The target is a polyketide cyclase / dehydrase and lipid transport protein from Bacillota.

Target sequence: MEAQQMVTIAQGAQDAVINLPMESIDLATWFFTLKDEEYAACSSGHNGMVQGRLPNGNRVSVSVETIGGDFIVNNFIEDVSRRDYVRAVSFTVAWTGGEDEVYMAPLKITWELKLTSESAQSCMLTSSLTAETADMKLLSMLQEPSPSSSDPLQEHFIAETPRFAADIERKARMGIFD

Starting minibinder sequence: MKKFDKNFGIDPEFVEELSKILLEGAKKFKNKFSKDRLLDLLVILVEQVFKVFGKDLDEKTKEQIRNILEKEFDEN

Co-folded model of the target and the binder:
């Protein structure tokens, strides 16, 4: 068998407006202090989250979500942390398959959040995600024809990003990032 | 605290919170799996999270985690 190479299986980006100057926001603080109930309020598929730290001190956001019937456990490890930019890399497990067949597929997910200024009074949050796998069983499953034309991952991403932006704006107005 | 002896080496509140969010996500599968199978699968997920945190769980610790998951399962 040849060496397995990572294959991109999902990729996307979604923008949302925040009606505050980007200087009032600290994305790294927001990302790694988001609470379970706040995360759950941003999507019906968000089951919960807990914040932790690795032995080396890097922050980790552990989240559980359900997307398109798949039960997903993320471990978003701090990679780049700035007020205007966060990159977190997750060793994700997606639990896929039915009652008689359960497969826990490994994924690498890179989640990026970026602020860009729009005006003195507003900024744009861009949330982008790349999911990759080298798992041959998952890749085989994804090549099967889908009976549905819907894209539940993209629908989830589109829905959650404005709600993340609203939570960021709310916290900025409270002075949490000051 | 008695549930997490020194072999655990992590914050007990983190384990308790992780167990809760895993069980919340697993609610959708309660009718698809036996209780024992579901708990076994959830222990595997916990192992994988702890592997990210640099911990290899021994059998004693996995049993303690399974007991926490079972308690949360029975309460919900």
């Amino acid at each position: 068998m040849e060496a397995q190479q990572m294959v991109t299986i999902a990729q996307g980006a979604q923008d949302a407006v925040i009606n505050l100057p980007m200087e009032s926001i600290d994305l790294a603080t927001w990302f790694f202090t988001l609470k379970d109930e706040e995360y759950a309020a941003c999507s019906s598929g968000h089951n919960g989250m807990v914040q932790g730290r690795l032995p080396n001190g890097n922050r980790v956001s552990v989240s559980v979500e359900t997307i398109g019937g798949d039960f997903i456990v993320n471990n978003f490890i701090e990679d780049v942390s700035r007020r205007d930019y966060v990159r977190a890399v997750s060793f994700t497990v997606a639990w896929t398959g039915g009652e008689d067949e359960v497969y826990m597929a490994p994924l690498k997910i890179t989640w990026e959040l970026k602020l860009t200024s729009e005006s003195a009074q507003s900024c744009m949050l861009t949330s982008s995600l790349t999911a990759e796998t080298a798992d041959m069983k998952l890749l085989s499953m994804l090549q099967e024809p889908s009976p549905s034309s819907s894209d539940p991952l993209q629908e989830h991403f589109i829905a959650e990003t404005p709600r993340f932006a609203a939570d960021i704006e709310r916290k900025a107005r409270m002075g949490i990032f000051d | 605290m008695k549930k997490f002896d020194k072999n655990f080496g992590i914050d007990p509140e983190f384990v308790e919170e992780l167990s809760k969010i895993l069980l919340e996500g697993a609610k959708k599968f309660k009718n698809k799996f036996s209780k024992d199978r579901l708990l076994d699968l959830l222990v595997i997920l916990v192992e994988q999270v702890f592997k990210v945190f640099g911990k290899d769980l021994d059998e004693k610790t996995k049993e303690q985690i399974r007991n926490i998951l079972e308690k949360e399962f029975d309460e919900n």

Every structure and every effect on binding described here comes from computation, not from experiment.

Problem: Does L45F+Q48G+F53I make the binder–target association less stable?

Solution: Yes, it is predicted to be far less stable. The binder's Leu45 lies against target Phe71, Val73, Val93, Trp95 and Met104, whereas Phe45 keeps only the valines. Binder Gly48 gives up target Val93, and Ile53 loses target Val60 and Val62, among others. Thinner hydrophobic packing may explain the drop. The starting design remains the running best.

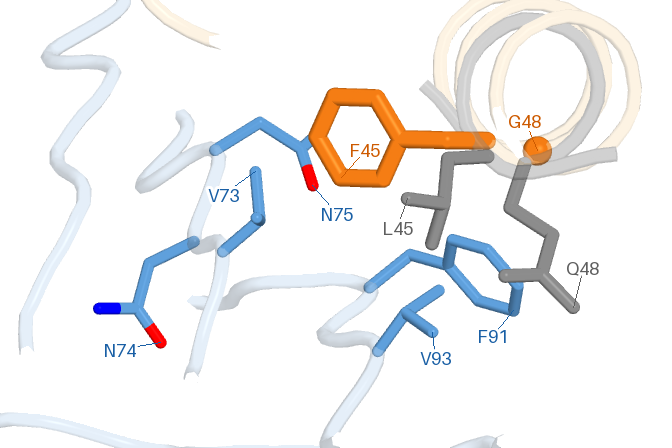
L45F and Q48G, with old side chains in gray, new in orange, and target residues including Val73, Phe91 and Val93 in blue. Here and below, any dashes link polar atoms that lie close in one sampled model; only those that persist from model to model count as bonds in the text.

Problem: After E17M+E24K+F53P, does binding go down?

Solution: No, predicted binding stays about level. The binder's Lys24 forms a salt bridge with target Asp36 and a hydrogen bond to the backbone of target Asn47, while Met17 still meets target Val50. Binder Pro53 trades the old ring's contacts for target Phe91, and the binder shifts. Gains and losses may cancel, and the variant is not kept.

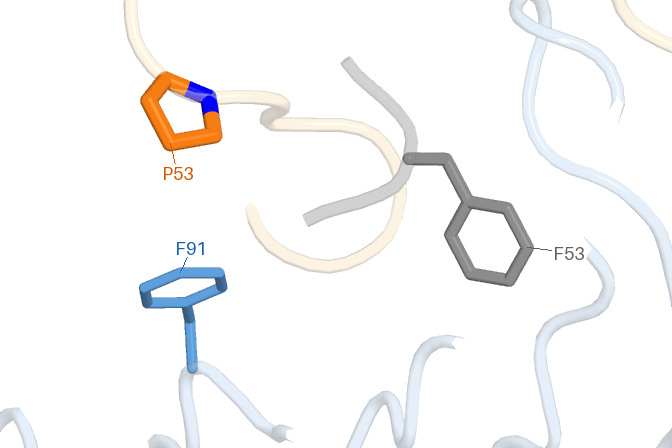
F53P beside target Phe91.

Problem: Should L22F+R37E+L45H bind worse than the running best?

Solution: Yes, it is expected to bind far worse and is dropped. The variant cannot be placed reliably on the target, so its contacts are unknown. Binder His45 would bring a polar ring into a hydrophobic patch, and Phe22 would add bulk nearby.

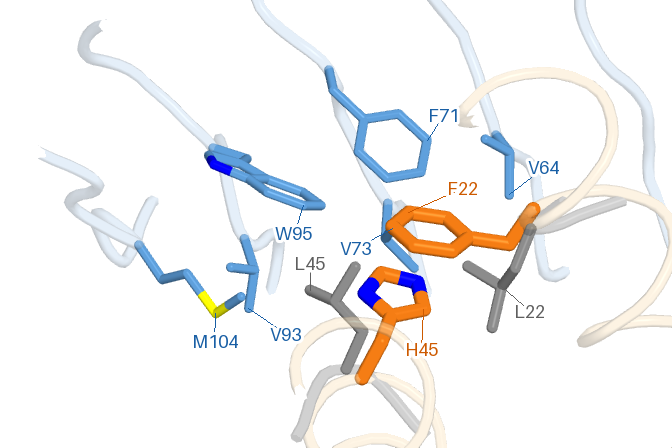
L45H and L22F near target Val64, Phe71, Val73 and Trp95.

Problem: How does F29Y+L38T+L45I alter the way the binder recognises the target?

Solution: Predicted recognition worsens greatly, and the running best stands. The binder's Tyr29 adds target Asp70, but Thr38 loses a faint contact with target Trp95, and Ile45 no longer reaches target Phe71 or Val93. Isoleucine is about as hydrophobic as leucine, so shape may matter here.

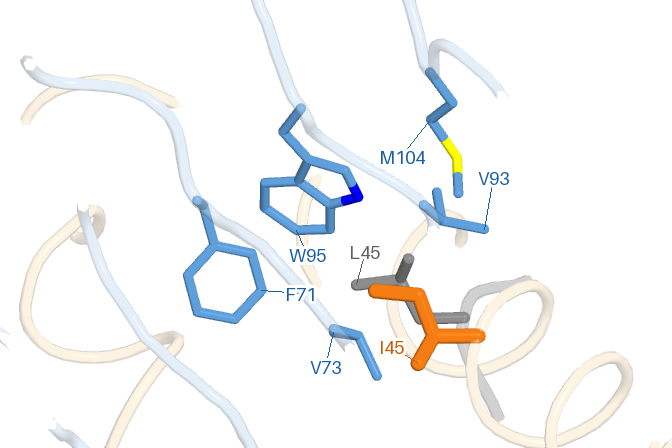
L45I among target Phe71, Val73, Val93, Trp95 and Met104.

Problem: Does L22Y+F29Y+I44R+L45N destabilise the association?

Solution: Yes, modelled stability falls steeply. The binder's new tyrosines gain contacts and Arg44 stays against target Met104, but Asn45 loses target Phe71, Val73 and Val93. Binder Phe14, Glu24 and Val49 also lose their partners. These losses may outweigh the gains, and nothing is carried forward.

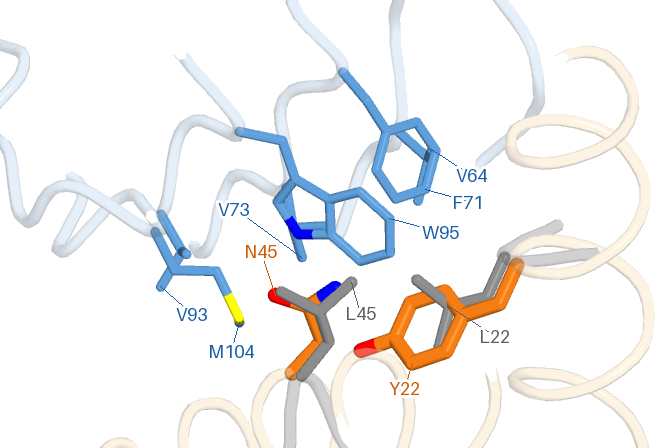
L45N and L22Y with target Val64, Val73, Trp95 and Met104.

Problem: Does binding fall after F14R+K28L+F29L+V49I?

Solution: Yes, predicted binding falls sharply, and the variant is set aside. No dependable bound structure emerges. In the running best, the binder's Phe14 covers target Val50 and its Phe29 meets target Phe71, so removing both rings is a plausible cost.

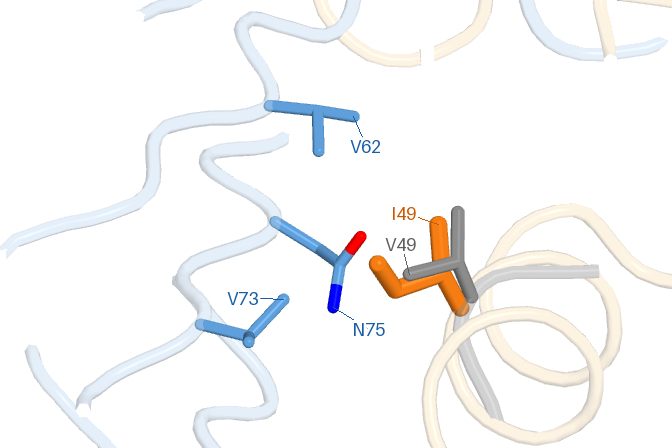
V49I near target Val62, Val73 and Asn75.

Problem: Would E17L+G25F+F29V be a weaker binder than the running best?

Solution: Yes, it is predicted to be much weaker and is not kept. Its placement is uncertain, but the original binder Gly25 lies close to target Asn47, Val64, Thr66 and Phe71, where a ring may not fit. Binder Val29 may also be too short to reach target Phe71.

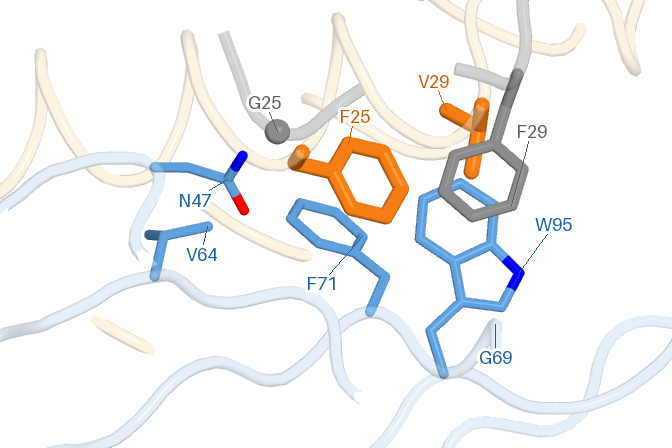
G25F and F29V with target Asn47, Val64, Phe71 and Trp95.

Problem: What does L18I+L22V+K32R+L42D do to recognition?

Solution: Computed recognition becomes far worse, with no trustworthy arrangement of the complex, so the running best stays. The replaced binder residues only graze the target. The leucines may help hold the binder's helices together, and its Asp42 would put a charge near target Phe71 and Trp95.

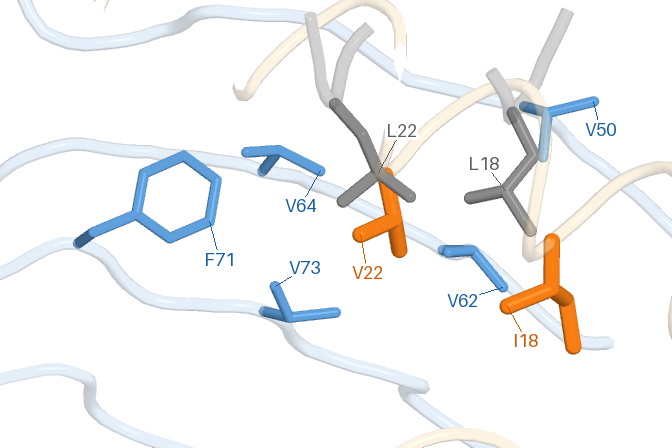
L22V and L18I near target Val50, Val62, Val64 and Phe71.

Problem: Is the association less stable with R37G+L42I+V52T?

Solution: Yes, it is predicted to be much less stable, and the variant is discarded. Its contacts cannot be assigned. The binder's Val52 normally rests against target Asn75, Ile77 and Phe91, a largely nonpolar site that may disfavor threonine. Glycine at binder position 37 could also loosen the second helix.

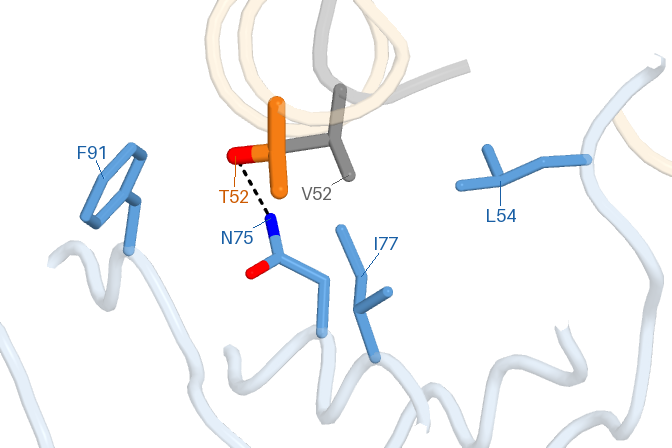
V52T among target Leu54, Asn75, Ile77 and Phe91.

Problem: After I10M+K28Q+V49T, does binding decline?

Solution: Yes, predicted binding declines, and the running best is retained. The binder's Gln28 adds a hydrogen bond to target Thr66, and Thr49 keeps target Val62 while also touching Asn75. Binder position 10 has no lasting contact before or after. The contacts do not explain the decline.

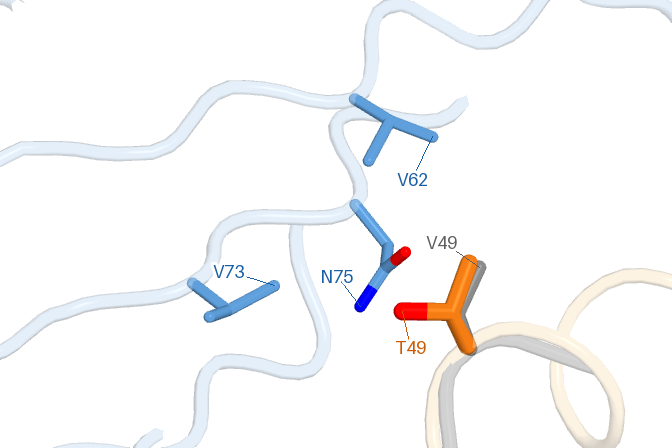
V49T beside target Val62, Val73 and Asn75.

Problem: Should K28H+F29V+R37T+F53M bind less well than the running best?

Solution: Yes, expected binding is far poorer, so it is dropped. No reliable binding position is found. The binder loses the Phe29 ring against target Phe71 and the Phe53 ring against target Val60 and Val62. An earlier variant held level without Phe53, so that loss need not be the cause.

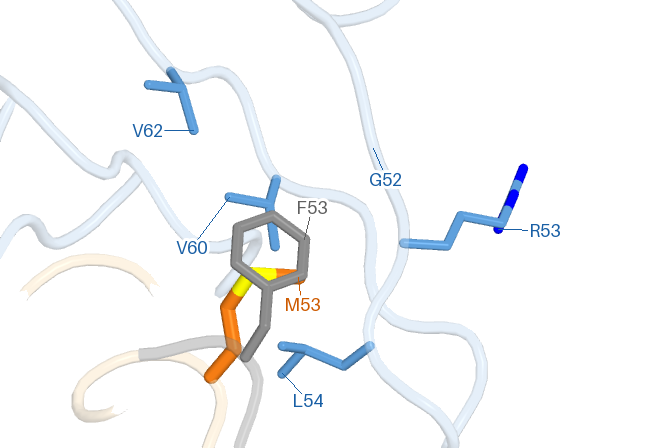
F53M with target Gly52, Arg53, Leu54, Val60 and Val62.

Problem: How does L22W+G25W+L42M change recognition of the target?

Solution: Modelled recognition deteriorates severely, and the running best is unchanged. The original binder residues brush the target around Phe71, but the variant has no well-defined placement. The tryptophans probably crowd this region, consistent with the earlier variant containing G25F.

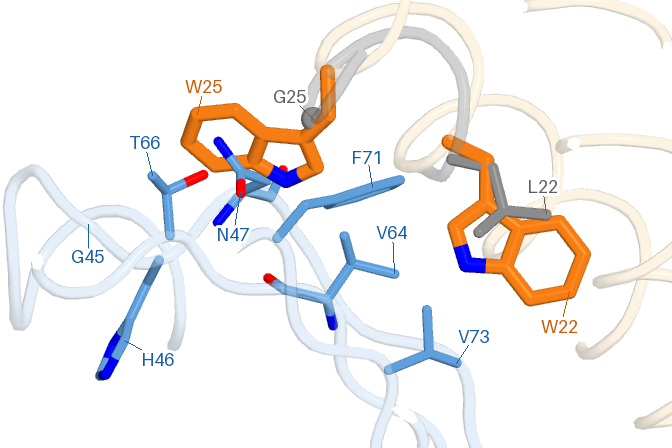
G25W and L22W near target Asn47, Val64, Thr66 and Phe71.

Problem: Does A26V+K28V+F33M make the complex less stable?

Solution: Yes, computed stability is far lower, and the variant is not kept. The binder's Val28 loses target Thr66, Met33 keeps target Trp95 but loses Val102, and Val26 only skims the surface. Binder Glu17 and Glu24 lose contacts too, suggesting that the first helix sits less snugly.

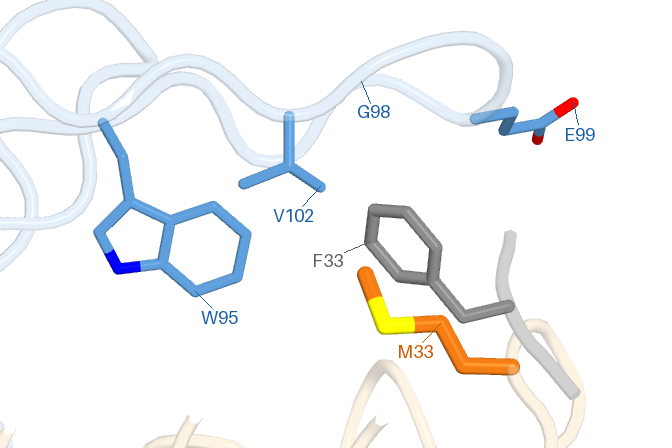
F33M beside target Trp95, Gly98, Glu99 and Val102.

Problem: Does binding go down after N7R+E17K+L45T+V49T?

Solution: No, predicted binding goes up, and this variant becomes the running best. The binder's Thr45 covers less of the hydrophobic patch than leucine did, but keeps target Val73 and hydrogen-bonds to target Trp95. Binder Thr49 exchanges contact with target Val62 for a hydrogen bond to target Asn75. Binder Lys17 still meets target Val50, and Arg7 makes no stable contact. Elsewhere, binder Leu22 settles against target Phe71, and binder Phe29 and Leu42 against target Trp95.

Threonine offers both a methyl group for packing and a hydroxyl for bonding, and its small size may let neighbours approach. However, V49T also appeared in a poorer variant, without that hydrogen bond, so its value may depend on context. No substitution can take sole credit.

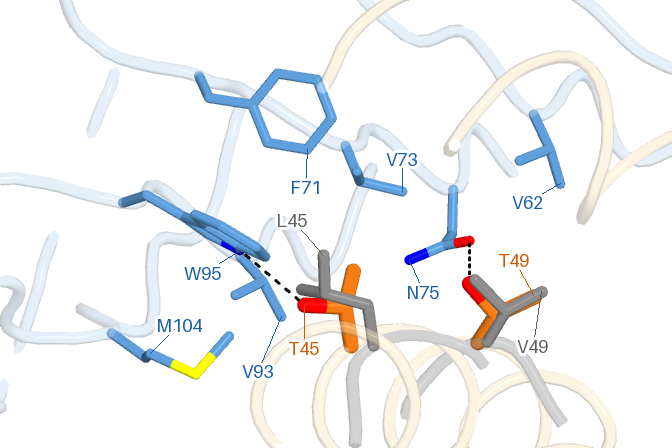
L45T and V49T with target Val62, Val73, Asn75 and Trp95.

Problem: Should adding E24K+F33L+L41M give weaker binding than the running best?

Solution: No, it is predicted to bind better, and all these substitutions are carried forward. The binder's Glu24 had no persistent contact, whereas Lys24 lies against target Asn47 and hydrogen-bonds to its backbone. Binder Leu33 retains target Val102, while Met41 keeps target Trp95 and Met104 and adds Val102. Lysine's reach and methionine's flexibility may both improve the fit, although binder Lys32 and Leu38 lose contacts.

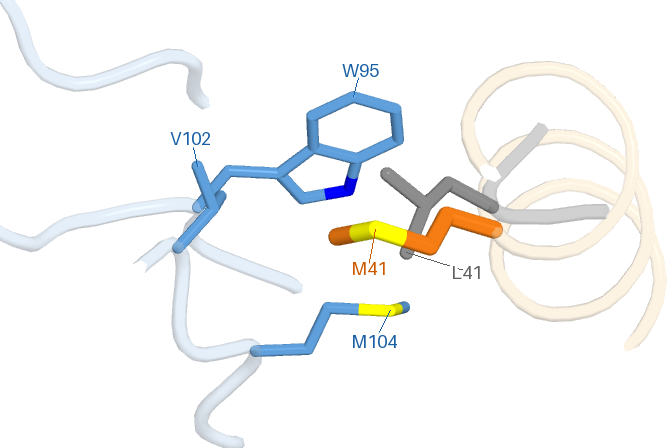
L41M among target Trp95, Val102 and Met104.

Problem: How does F8L+K20R+Q48V affect recognition?

Solution: Predicted recognition is essentially unchanged, so the running best stays. The binder's Leu8 loses target Pro55, Val48 meets target Val93 as glutamine did, and position 20 remains unengaged. New contacts from binder Lys28 and Lys32 may offset the loss.

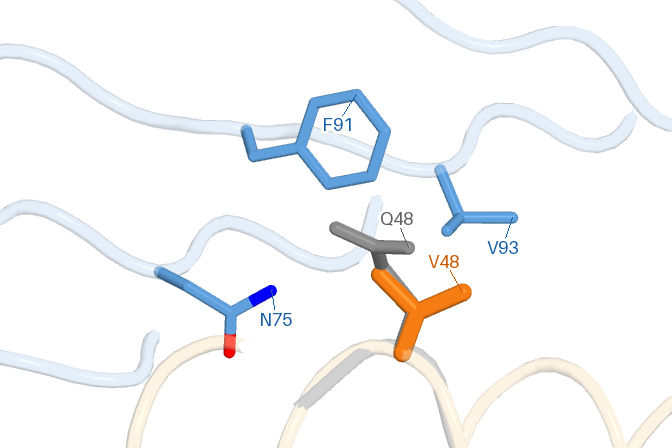
Q48V near target Asn75, Phe91 and Val93.

The best design overall carries N7R+E17K+E24K+F33L+L41M+L45T+V49T. It is predicted to bind far better than the starting design, with a confidently modelled interface.

Final sequence: MKKFDKRFGIDPEFVEKLSKILLKGAKKFKNKLSKDRLLDMLVITVEQTFKVFGKDLDEKTKEQIRNILEKEFDEN

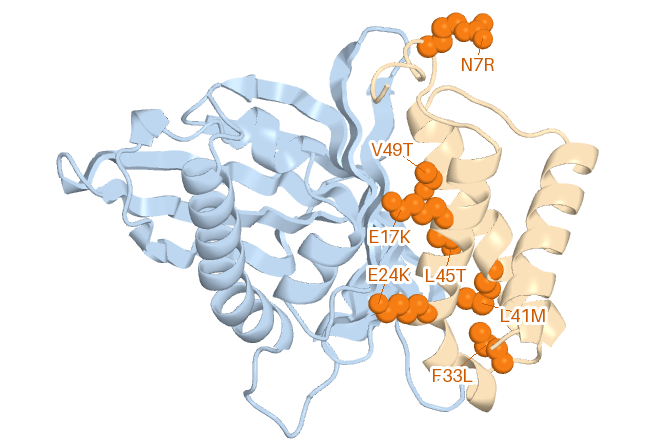
The whole final complex, with the target in pale blue, the binder in pale orange, and side chains that differ from the start as orange spheres.

The predictions favor a binder that lays two largely hydrophobic helical faces across the target's strands. On the binder's first helix, Phe14, Ile21, Leu22, Ala26 and Phe29 cover target Val50, Val64, Phe71 and Trp95. On its second, Met41, Leu42 and Ile44 supply nonpolar side chains around target Trp95 and Met104, while binder Val52 and Phe53 cover target Ile77, Phe91, Val60 and Val62.

Within and beside that packing, the predictions favor well-placed polar groups: threonines at binder positions 45 and 49 that bond to target Trp95 and Asn75, and a lysine at 24 that reaches the backbone of target Asn47. They disfavor variants with large rings at binder positions 22 or 25, a charge at 14 or 42, replacement of Phe29, or phenylalanine, histidine, isoleucine or asparagine at 45. Because the substitutions always came in groups, each preference is an inference from combinations.